Client: The target is ribosomal silencing factor RsfS from Candidatus Finniella inopinata.

Target sequence: MVTLSPPELIELITEILDDRKALDIVILDLKDRGAIVDYMIIASATSGRQVGALADTLSQSLKQRGILPVVEGMAQADWVLVDAGDVWVHIFKPDIRLFYNLEKMWSGAQVPSDLIVA

Starting minibinder: MSLFEKLDEDNYSVYRANRLDRILDAIASKMPEEEAKELKESIGKLIDFFIETKSERFYQTIEQIFNYKEQELQ

Consultant: All structures and binding effects here are computed, not measured.

Client: Rank K45R against the starting design: which binds more strongly?

Consultant: Neither; they look equivalent in the predictions. The binder's Lys45, on helix 2, has no steady contact. Arginine reaches the target's Phe99 and Tyr100, without evident benefit, so the parent sequence stays.

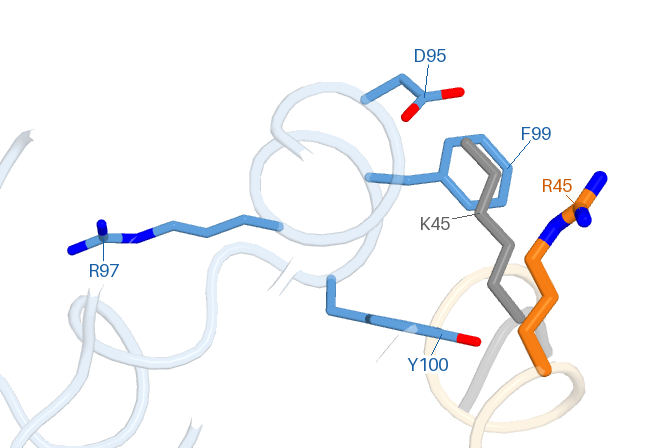
K45R near the target's Phe99 and Tyr100, with the old side chain gray, the new one orange and target residues blue. Throughout, dashed lines are the polar contacts of just the one model drawn; the description keeps to bonds found in a majority of the models.

Client: Does L46V+I65K+F66K improve binding?

Consultant: No, predicted binding is worse, and the mutant cannot be placed reliably. In the parent sequence, Leu46 rests on the target's Trp79, and Ile65 on its Leu102, Met105 and Trp106, while Phe66 grazes Met105. Putting charges against this greasy surface could be costly, though no mutation is isolated.

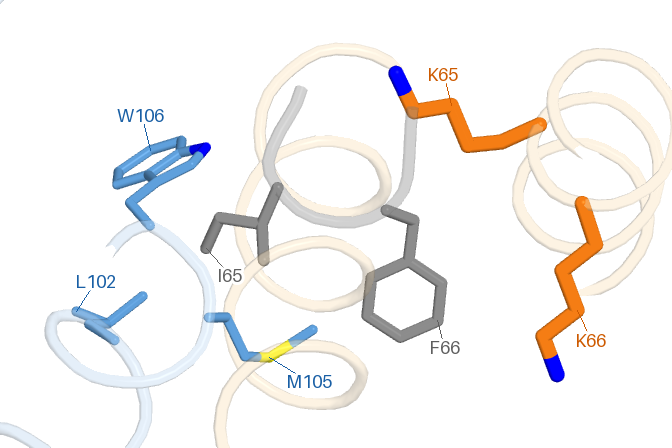
I65K and F66K laid onto the earlier pose, near the target's Leu102, Met105 and Trp106.

Client: Say we engineer in Q71M. Gain, loss or no real change?

Consultant: A large predicted gain. Gln71, on binder helix 3, only brushes the target's Arg33, whereas methionine lies against it, plausibly suiting arginine's hydrocarbon stretch. The backbone of binder Arg57 also gains a hydrogen bond to target Glu72, while binder Thr61 loses its packing on target His90. This becomes the parent sequence.

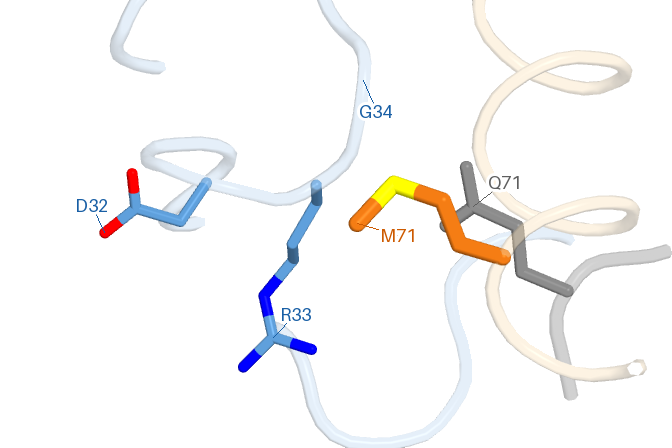
Q71M beside the target's Asp32, Arg33 and Gly34.

Client: What happens with F49M+R57Q+T61Y?

Consultant: Modelled binding gets much weaker, with no trustworthy pose. The binder's Phe49 normally covers the target's Trp79 and Tyr100, and Arg57 forms salt bridges with its Glu72 and Asp83. Glutamine lacks that charge, and tyrosine may crowd the surface Thr61 only skims. Any of these changes could contribute.

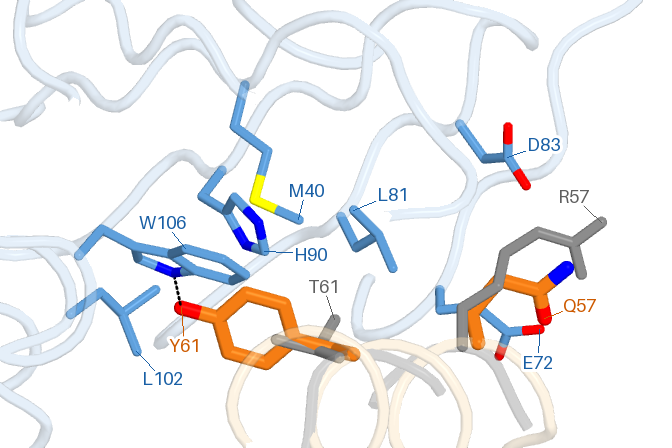
R57Q and T61Y near the target's Glu72, Leu81, Asp83 and His90.

Client: How does E52K rank against the parent sequence?

Consultant: The mutant is predicted to be stronger, and we keep it. Glu52, on binder helix 2, grazes the target's Gln76, and lysine finds no steady partner. Contacts don't explain the gain, though a positive charge may suit the neighborhood of target Asp78.

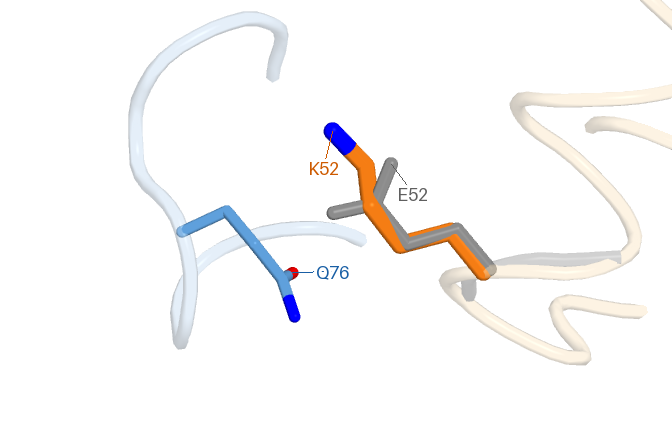
E52K near the target's Gln76.

Client: Does S55R+R57K+N67R make it bind better?

Consultant: No, computed binding is far worse. Arg55, in the binder's loop, adds a salt bridge to the target's Glu72, and Arg67 retains asparagine's contacts with target Gly34. Lys57 keeps the bridge to target Asp83 but loses the one to Glu72. Arginine's broad charged tip may span these acids better, though the mutations come together.

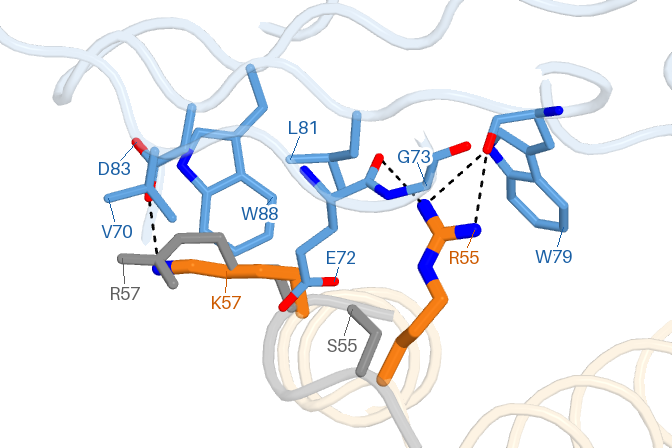
R57K and S55R near the target's Glu72, Trp79 and Asp83.

Client: Suppose we make K45R+F49Y+Q60L. Gain, loss or neither?

Consultant: A predicted loss. The binder's Lys45 by now hydrogen-bonds to the backbone of target Phe99, and arginine does likewise. Tyr49 adds a bond to the backbone of target Trp79, and Leu60 touches the target's Ile36 as well as Trp88. Binder Phe58 loses contact with target Glu72, but the contacts offer no clear explanation.

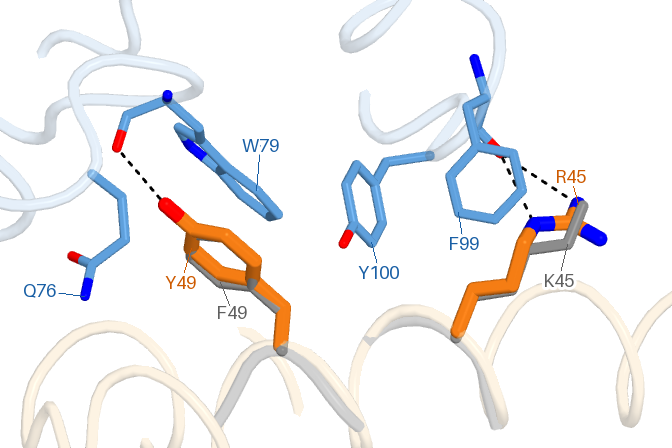
K45R and F49Y near the target's Trp79, Phe99 and Tyr100.

Client: What happens if we go with S42Q+F58Y?

Consultant: Predicted binding improves, and both mutations carry forward. Binder Gln42 keeps serine's contact with the target's Met105 and adds hydrogen bonds to the backbone of its Phe99 and Tyr100. Tyr58 keeps the ring against target Trp79 and Leu81 while bonding to the backbone of Glu72 and Trp79. Satisfying exposed backbone groups may help at either site.

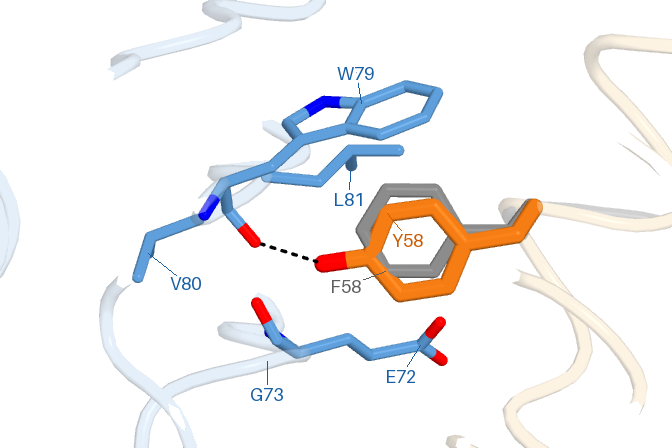
F58Y among the target's Glu72, Gly73, Trp79 and Leu81.

Client: Which ranks higher, E9P+I27V+Y59F or the parent sequence?

Consultant: The parent sequence is predicted to bind more strongly. None of these binder positions steadily touches the target, before or after, yet Lys45 loses its bond to target Phe99. The effect may be indirect, perhaps through proline disturbing helix 1.

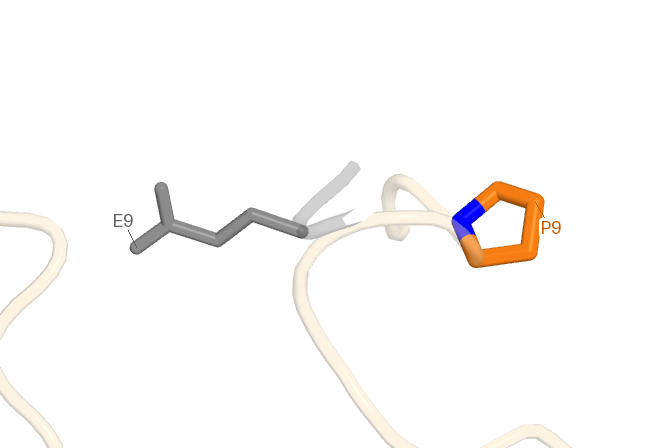
E9P with the old binder laid onto the new pose, and no target residue close enough to draw.

Client: Does Q60F+Q64E help?

Consultant: No, modelled binding falls. On binder helix 3, Phe60 meets the target's Trp88 as glutamine does. Glu64 retains the bond to target Ile36's backbone but shifts its packing from Ile36 to Met40. A charge may sit poorly among these nonpolar residues, but Phe60 could equally be responsible.

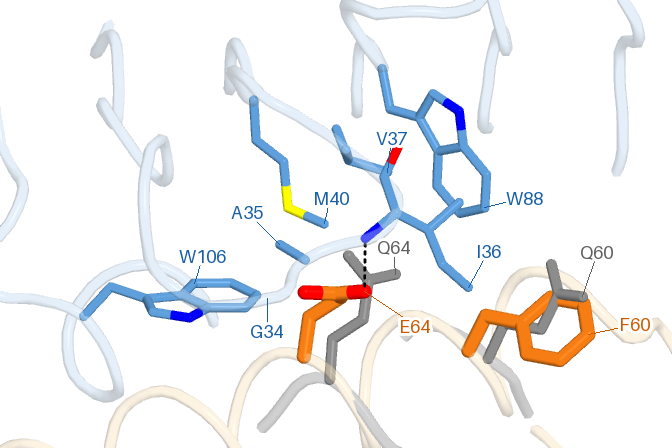
Q64E and Q60F near the target's Ala35, Ile36, Met40 and Trp88.

Client: Say we introduce Q42N. Gain, loss or no real change?

Consultant: No real change is predicted, so Gln42 stays. The shorter asparagine still touches the target's Met105 but drops the backbone bonds to its Phe99 and Tyr100. Those bonds may be dispensable, or offset by a new salt bridge between binder Glu38 and target Lys104.

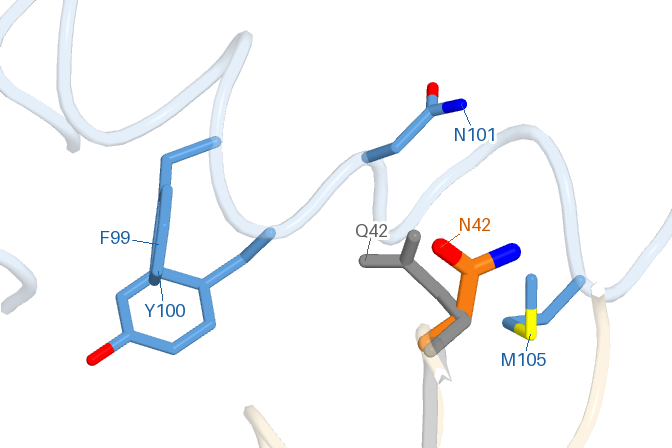
Q42N near the target's Phe99, Tyr100 and Met105.

Client: What does E33D+Y58F+Y59F do?

Consultant: Predicted binding gets weaker. Binder positions 33 and 59 make no steady contact. Phe58 preserves the packing but, lacking a hydroxyl, loses the backbone bonds to the target's Glu72 and Trp79. Lys45's bond to target Phe99 also goes. This fits a useful role for Tyr58's hydroxyl without isolating it.

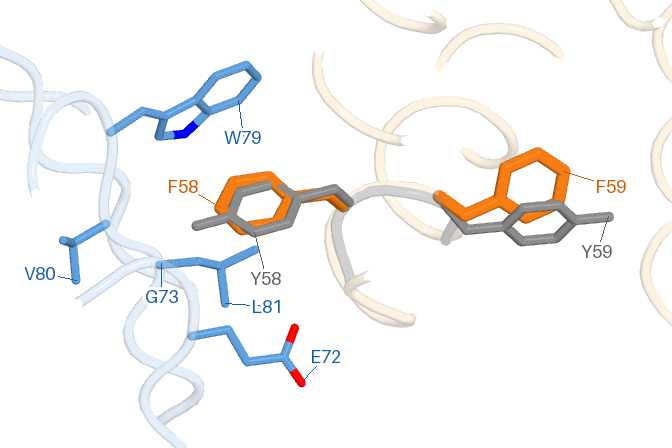
Y58F and Y59F with the target's Glu72, Trp79 and Leu81.

Client: Rank I65Y against the parent sequence.

Consultant: The parent sequence comes out stronger in the predictions. Tyrosine touches the target's Met105 and Trp106 just as isoleucine does, but binder Lys45 and Gln64 lose their bonds to the target backbone, despite new contacts elsewhere. The site probably prefers a compact, nonpolar side chain.

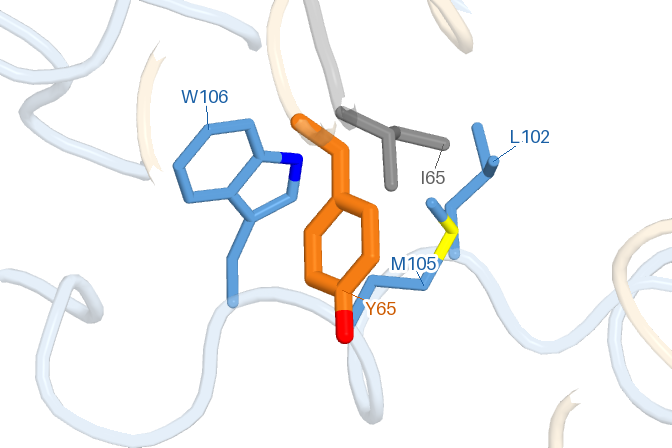
I65Y beside the target's Leu102, Met105 and Trp106.

Client: Does K45I+E56D raise binding?

Consultant: No, it is predicted to drop sharply. Binder Ile45 still rests on the target's Phe99 and Tyr100, but cannot supply the side-chain hydrogen bond that lysine or arginine can. Binder position 56 merely brushes target Glu72 either way. The lost bond is a plausible cause, though Asp56 may contribute.

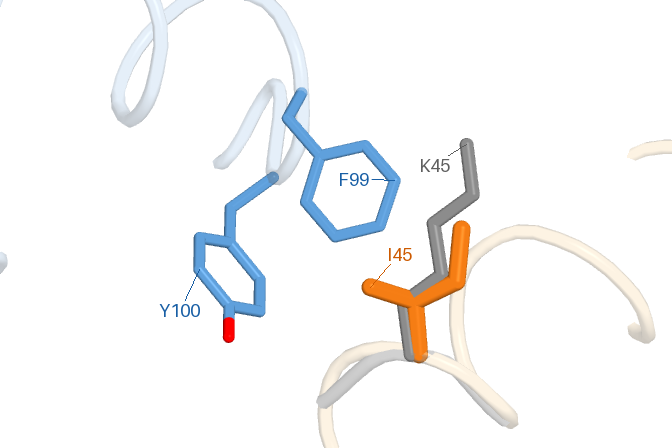
K45I beside the target's Phe99 and Tyr100.

Client: Suppose we build in M1S+L7M+S55E. Gain, loss or neither?

Consultant: A predicted gain, and all three carry forward. Binder positions 1 and 7 have no steady target contact. Glu55 touches the target's Glu72, as serine does, and adds a hydrogen bond to the backbone of Gly73. That may outweigh having like charges close together, but the credit can't be assigned.

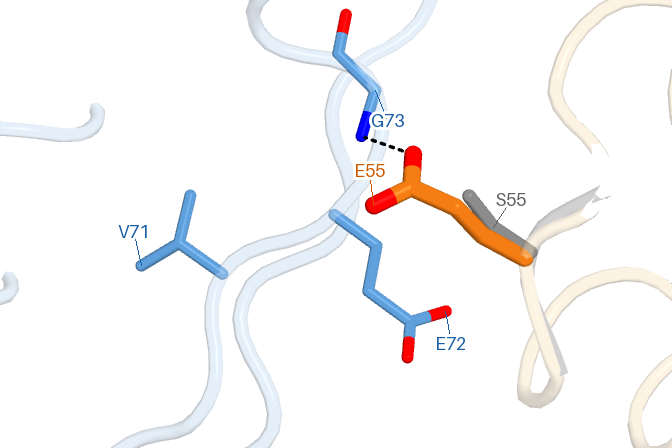
S55E near the target's Val71, Glu72 and Gly73.

Client: What happens with Q60K?

Consultant: Computed binding gets far weaker, and the binder's placement becomes uncertain. Gln60 lies against the target's Trp88. With leucine and phenylalanine also appearing in weaker mutants, this spot may prefer a neutral, polar side chain.

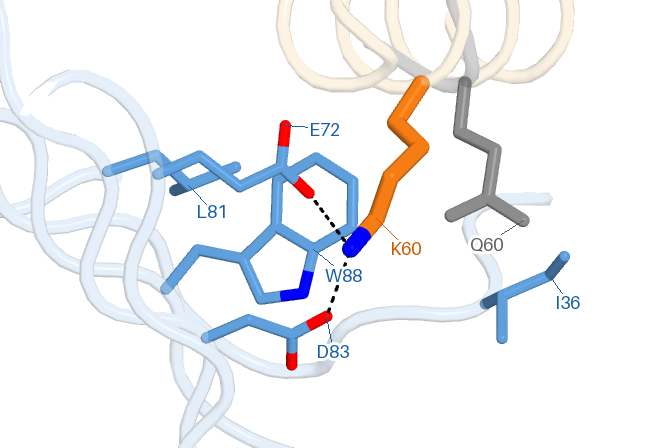
Q60K near the target's Ile36, Asp83 and Trp88.

Client: How does L39F+F49L+E55Q compare with the parent sequence?

Consultant: The parent sequence is predicted to bind far more strongly, and the mutant has no dependable pose. The changes enlarge binder Leu39, which grazes target Met105, remove Phe49's ring from target Trp79 and Tyr100, and neutralize Glu55. Losing the ring is one suspect, though every substitution at 49 comes with other changes.

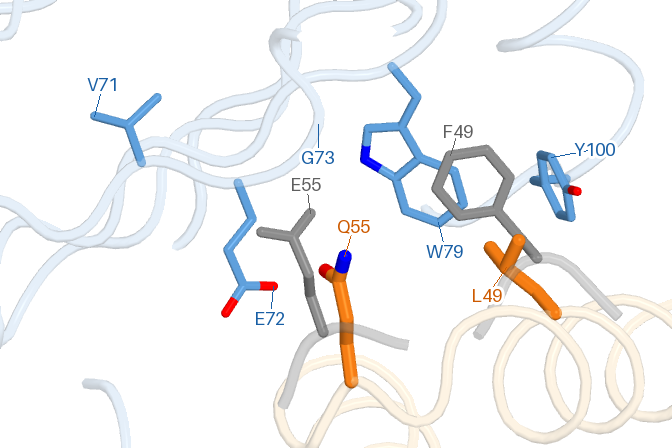
F49L and E55Q near the target's Glu72, Gly73, Trp79 and Tyr100.

Client: Which design is best overall?

Consultant: The one carrying M1S+L7M+S42Q+E52K+S55E+F58Y+Q71M. Its predicted binding is far better than the start's, with a confidently modelled interface in which binder Lys52 forms a salt bridge with target Asp78.

Final sequence: SSLFEKMDEDNYSVYRANRLDRILDAIASKMPEEEAKELKEQIGKLIDFFIKTKEERYYQTIEQIFNYKEMELQ

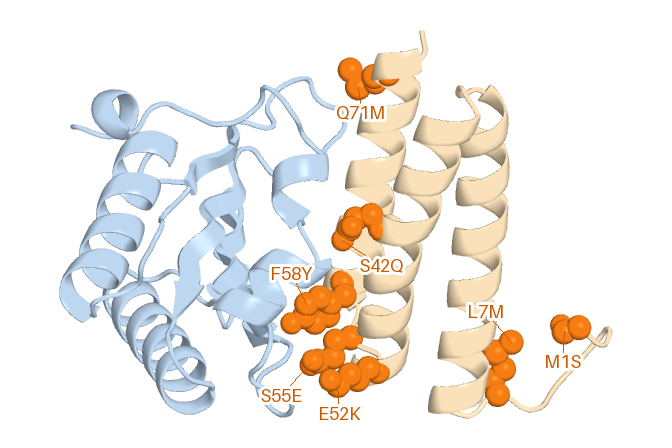
The final complex, with the target pale blue, the binder pale orange and side chains that differ from the start as orange spheres.

Client: So what does this target want?

Consultant: On binder helix 3, the predictions favor Arg57 between the target's Glu72 and Asp83, Tyr58 combining ring packing with backbone bonds, and neutral Gln60 on Trp88. Further along, they favor compact Ile65 against the target's Met105 and Trp106, and Met71 beside Tyr68 on its Arg33.

On helix 2, they favor hydrophobic Leu46 and Phe49 over the target's Trp79 and Tyr100, a long hydrogen-bond donor at 45, and lysine at 52. Position 42 accepts glutamine or asparagine.

The clearest things to avoid are lysine at 60 and tyrosine at 65. Replacing Arg57 or Phe49 also looks risky, though that evidence comes from combined mutations. Extra contacts alone do not guarantee better predicted binding.